A nanobody against copper resistance protein C

The binder covers a face of copper resistance protein C, from Alphaproteobacteria, made of neighbouring strands and a short loop. Threonines and leucines lie there among amides, aspartates and an arginine. Every structure here is computed, and every effect comes from comparing predicted interfaces, with nothing measured.

The target sequence: MMTRFMYLALAAALGTAVATSALAHSSKETTSPPDGSTVAQSPDAIVMTFDAPMRITLIQVTGQDGTDYPVTRTDNMAPSKTFQAVPAALPDGSYTVNWRGLAEDGHAMDGSFTFSVGN

The starting nanobody: QVQLVETGGGLVQAGGSLRLSCVASGGTFKSLWMGWFRQAPGKERDFVAGINMAGGSTYYQDSVKGRFTISRDNAKNTVYLQMNSLKPEDTAVYYCKALVLDLGSLGRIDRVWGRGTLVTVSS

Numbering runs sequentially along each chain, not by an antibody scheme. The binder's CDR1 reaches target Asn98, Asp110 and the loop at Gln64 and Asp65. CDR2 meets that loop and target Thr96, while CDR3 spans target Thr57, Asp68 and Arg100. Each step changes the incumbent, the best design so far.

Does a variant with Lys30 to Arg, Tyr59 to Ser, Leu101 to Gly and Leu103 to Phe retain less affinity than the incumbent? Yes, it is predicted to retain less. Arg30 keeps the salt bridge to target Asp110, but Gly101 gives up packing there, and Ser59 no longer covers target Asp65. Phe103 rests against target Arg100 without the old backbone hydrogen bond, and binder Leu106 loses its own to target Thr57. Any of these losses could contribute.

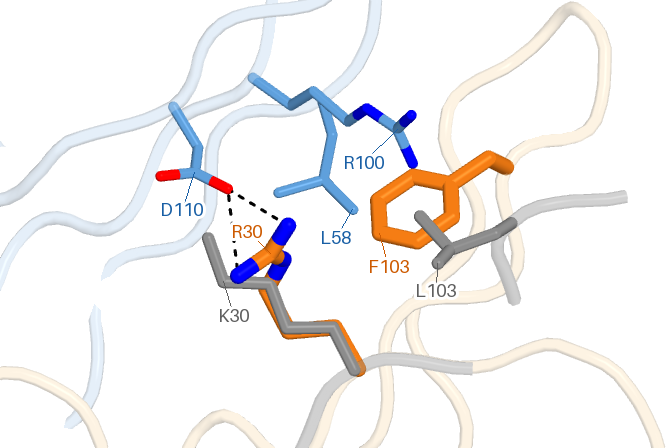
Leu103 to Phe and Lys30 to Arg near target Arg100 and Asp110, with the old binder laid onto the new pose, old side chains gray, new ones orange and target residues blue. Throughout, dashed lines are the polar contacts of just the one model drawn; the discussion ignores those that don't recur across predictions.

Does the binder bind better with Gly50 to Tyr? No, it is predicted to bind far worse, and no reliable pose emerges. This CDR2 glycine only grazes target Gln64, so a plausible reading is that a large ring cannot fit beside the loop.

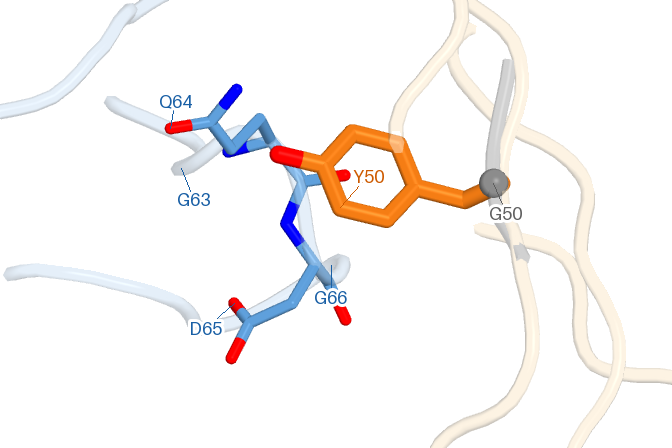
Gly50 to Tyr, laid onto the earlier pose, beside target Gly63 through Gly66.

Does Leu99 to Gly, in CDR3, weaken or strengthen the association? Neither, as modelled. Leucine lies against target Thr62, while glycine makes no lasting contact, which suggests that this packing adds little.

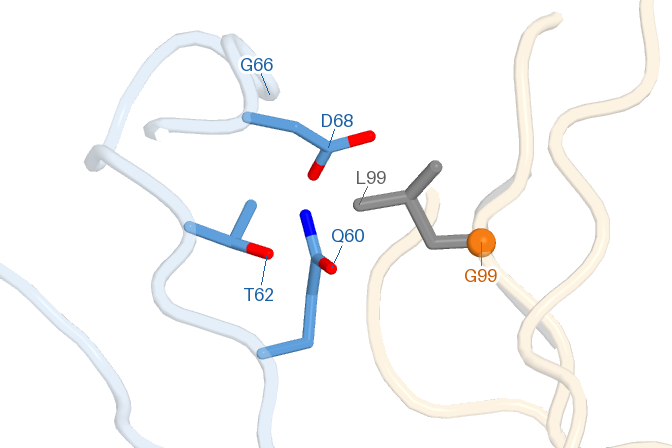
Leu99 to Gly near target Thr62 and Asp68.

Would you expect Leu99 to Lys to loosen the binder's hold? No, the predicted hold tightens, and this variant becomes the incumbent. Lysine still packs against target Thr62, but also hydrogen-bonds to it and to the Gly66 backbone, and forms a salt bridge with Asp68. A flexible chain tipped with positive charge seems to use oxygen partners that leucine cannot.

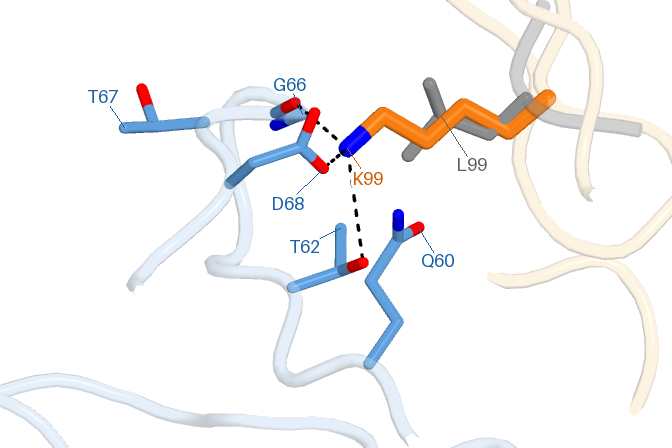
Leu99 to Lys with target Thr62, Gly66 and Asp68.

Does Lys99 to Arg hurt binding? Yes, the prediction is that it hurts, so lysine stays. Arginine keeps the bridge to target Asp68 but trades the Thr62 and Gly66 contacts for a hydrogen bond to Gln60. Binder Asp102 also gains a backbone bond to target Arg100. Charge alone appears insufficient, and the broad guanidinium group may fit less well than lysine's compact tip.

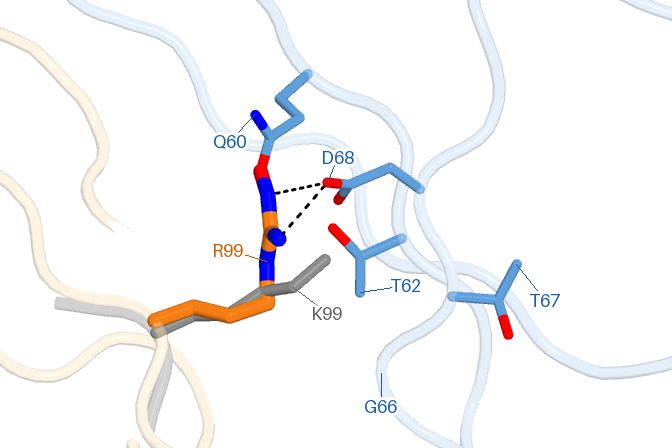
Lys99 to Arg among target Gln60, Thr62, Gly66 and Asp68.

Would passing over Asn52 to Gln mean missing a better binder? No, computed binding is about the same, and the incumbent stands. The longer CDR2 amide trades a hydrogen bond to target Thr96 for packing against it. Binder Trp33 and Arg111 add packing on target Thr62 and Asp68 respectively, without a net gain.

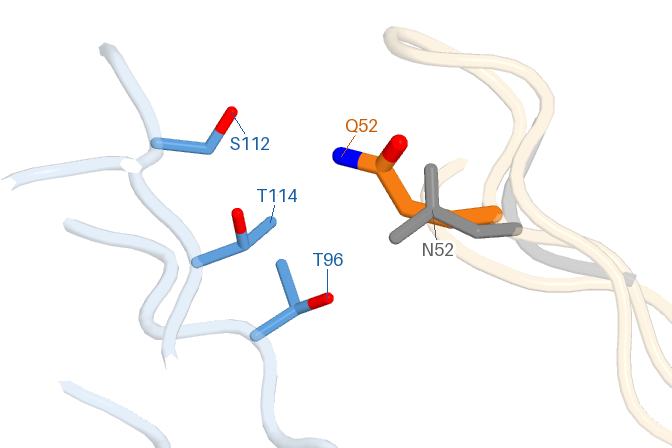
Asn52 to Gln beside target Thr96.

Does a variant with Met53 to Leu, Lys99 to Ile, Ser105 to Gly and Arg108 to Tyr retain less affinity? Yes, less is predicted. Ile99 merely rests on target Gly66, with no polar bonds. Gly105 loses the backbone bond to target Arg100, and binder Leu106 leaves Thr57 to bond with Arg100 instead. Positions 53 and 108 have little target contact before or after. Losing lysine is a likely cost, though this step cannot isolate it.

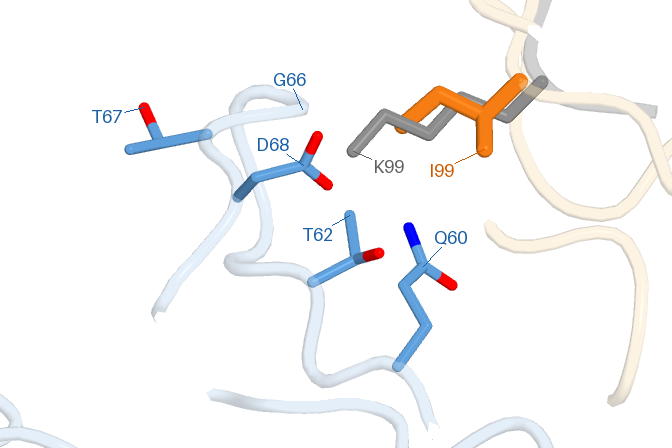
Lys99 to Ile near target Thr62, Gly66 and Asp68.

Does the binder do better with Gly50 to Ser, Tyr59 to Glu, Ser105 to Arg and Leu106 to Phe? No, predicted binding is far worse. Ser50 gains a hydrogen bond to the target Gln64 backbone, and Phe106 preserves leucine's contacts. However, Glu59 loses packing on target Asp65 and brings a like charge near it. Arg105 lies against target Leu102, and the backbone bonds from binder positions 103 and 105 to target Arg100 give way to one from Gly104. Repulsion and a shifted CDR3 are both possible causes.

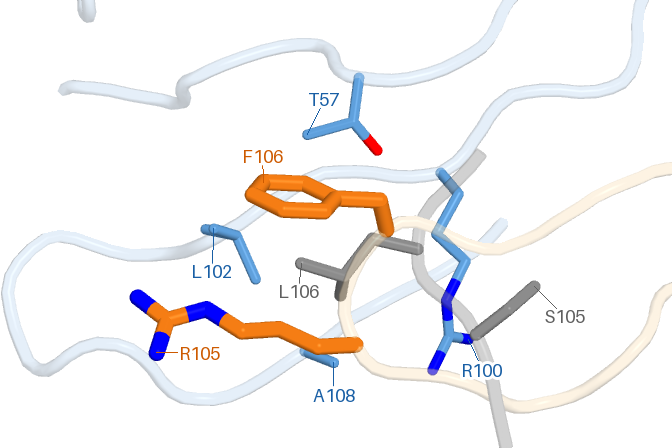
Leu106 to Phe and Ser105 to Arg near target Thr57, Arg100 and Leu102.

Does Asn52 to Phe weaken or strengthen the association? It strengthens the modelled association, giving a new incumbent. The hydrogen bond to target Thr96 goes, but the ring spreads across Thr62, Gly63, Gln64, Ser94, Tyr95 and Thr96, while binder Trp33 settles against Thr62. Covering this patch apparently repays the lost bond, since even polar residues offer carbon surface to a ring.

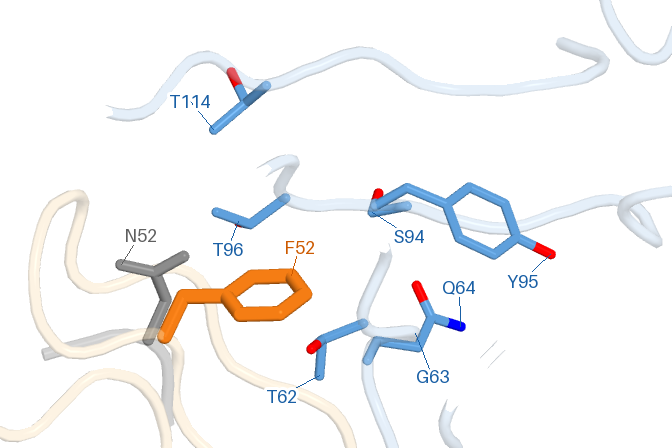
Asn52 to Phe against target Thr62 through Gln64 and Ser94 through Thr96.

Would you expect Ser31 to Pro, Phe52 to Gln, Met53 to Leu and Val100 to Leu to loosen the hold? No, they are predicted to tighten it, and all are carried forward. Gln52 replaces the ring's packing with hydrogen bonds to target Thr96 and the backbone of Thr62 and Gly63. The other changed positions make no persistent target contact before or after. Glutamine alone did not improve on asparagine, so its companions may help position it, but the credit belongs to the set.

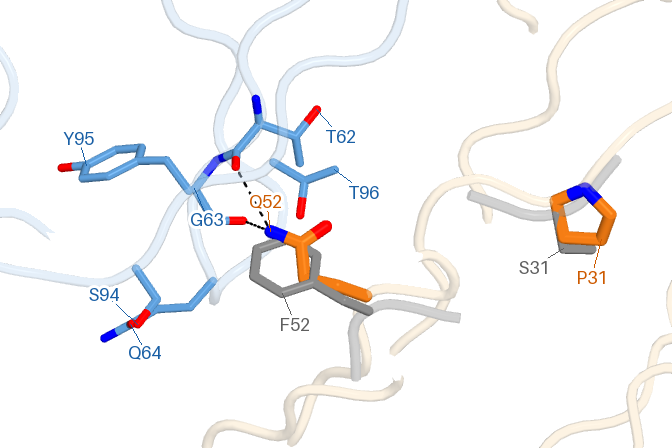
Phe52 to Gln and Ser31 to Pro, with target Thr62, Gly63 and Thr96.

Do Leu32 to Ile, Trp33 to Tyr, Gln52 to Glu and Lys99 to Ile hurt binding? Yes, severely in the prediction, which finds no dependable pose. The changes disturb Leu32's packing on target Asn98 and Trp33's grip on the loop. Glutamate lacks the amide that donates bonds to backbone oxygens, and isoleucine cannot pair with target Asp68, so several causes are plausible.

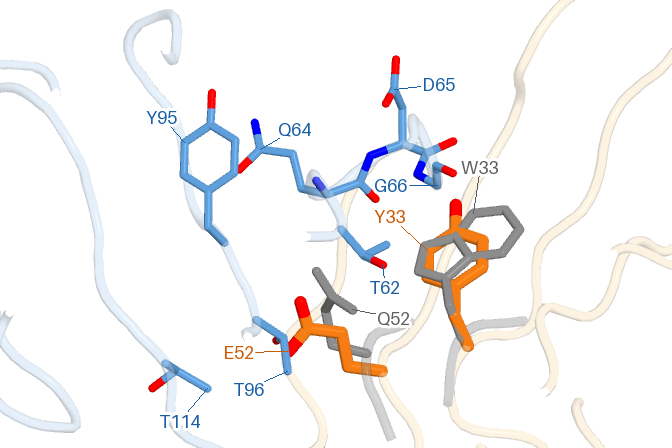
Trp33 to Tyr and Gln52 to Glu, laid onto the earlier pose, near target Thr62, Gln64, Asp65 and Thr96.

Would setting aside Tyr59 to Trp, Leu106 to Ile, Gly107 to Arg and Arg108 to Ile mean missing a better binder? No, predicted binding falls sharply and the pose is uncertain. In the incumbent, Tyr59 covers target Gln64 and Asp65, Leu106 sits against Thr57 and Leu102, and positions 107 and 108 skim Leu58. Added bulk or branching could distort CDR3, but there are no trustworthy new contacts to explain the result.

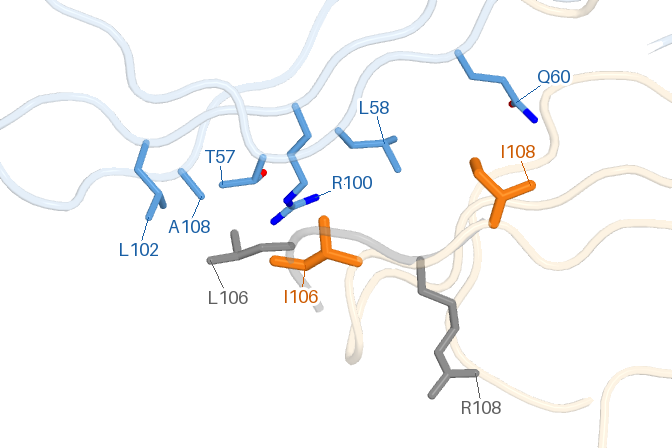
Leu106 to Ile and Arg108 to Ile near target Thr57, Leu58 and Leu102.

Does the Lys30 to Leu variant retain less affinity? Yes, its computed affinity is lower. The CDR1 lysine forms a salt bridge with target Asp110, whereas neutral leucine only brushes it. That points to a useful charge pair.

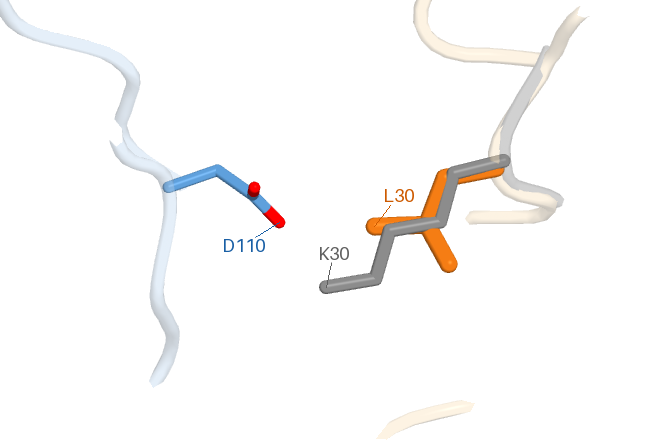
Lys30 to Leu beside target Asp110.

Does the binder bind better with Trp33 to Ser, Tyr59 to Ser, Lys99 to Leu and Arg111 to Lys? No, it is expected to bind much worse, with no convincing pose. The serines strip away the rings that cover the target loop. Leu99 cannot bridge to target Asp68, and lysine may not reproduce Arg111's bonds to Gln60 and Asp68. Their separate costs are unknown.

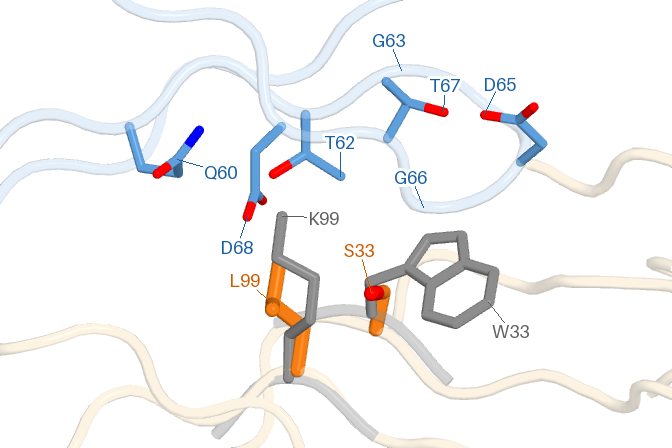
Trp33 to Ser and Lys99 to Leu, laid onto the earlier pose, near target Thr62, Asp65, Gly66 and Asp68.

Does Lys99 to Ile alone weaken or strengthen the association? It greatly weakens the predicted association. Isoleucine packs against target Gly66 but loses the Thr62 contacts and the Asp68 salt bridge, and binder Arg111 loses its hydrogen bond to target Gln60. Lysine thus seems to support a local polar network, and its removal could account for much of the decline in earlier combinations that replaced it.

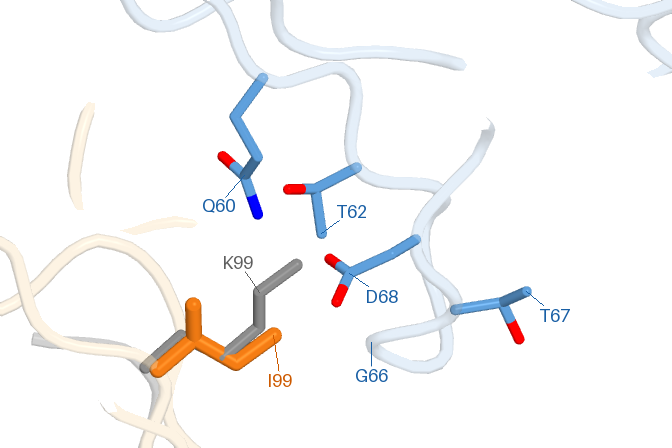
Lys99 to Ile with target Gln60, Thr62, Gly66 and Asp68.

Would you expect Leu101 to Pro to loosen the hold? Yes, the modelled hold is far looser, and no pose can be trusted. Leucine packs against target Arg100 and Asp110. Proline has less reach and constrains the backbone, which might displace the adjoining stretch of CDR3 that bonds to Arg100.

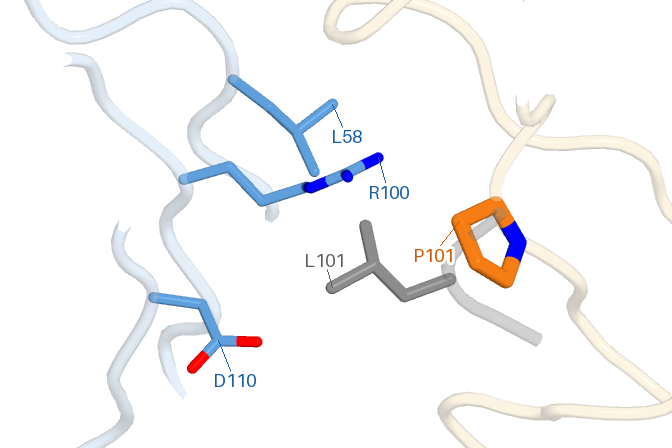
Leu101 to Pro near target Arg100 and Asp110.

The best design overall carries Ser31 to Pro, Asn52 to Gln, Met53 to Leu, Leu99 to Lys and Val100 to Leu. It is predicted to bind far better than the start, with a confidently modelled interface.

Its sequence: QVQLVETGGGLVQAGGSLRLSCVASGGTFKPLWMGWFRQAPGKERDFVAGIQLAGGSTYYQDSVKGRFTISRDNAKNTVYLQMNSLKPEDTAVYYCKAKLLDLGSLGRIDRVWGRGTLVTVSS

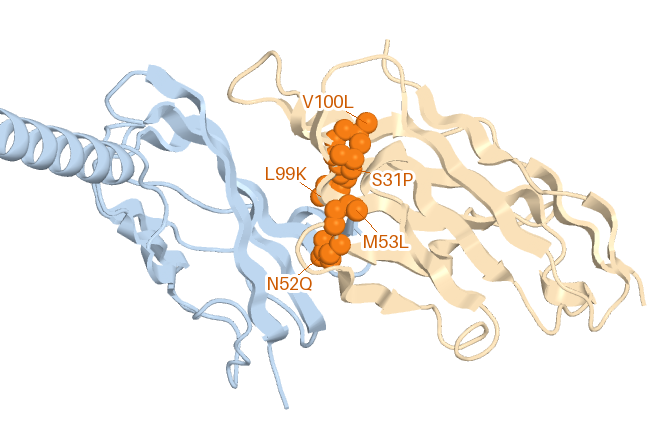
The final complex, with the target pale blue, the binder pale orange and side chains that differ from the start shown as orange spheres.

What does this target want from a binder? The predictions favor positive charges placed at its aspartates: Lys99 between target Thr62 and Asp68, and Lys30 at target Asp110. At binder position 52 they favor a ring covering the patch around target Thr96 or, better still in the company of Pro31, Leu53 and Leu100, a glutamine bonding to it.

The favored design also keeps Trp33, Phe47 and Tyr59 against the target loop, Arg111 at target Gln60 and Asp68, and Leu32, Leu101, Leu106 and Ile109 packed on the strands, with CDR3 backbone bonds to target Thr57 and Arg100. Most of these were changed only in groups or not at all, so their individual worth is less certain. The predictions disfavor a large ring at binder position 50, proline at 101, leucine at 30, and arginine or a hydrophobic residue in place of Lys99.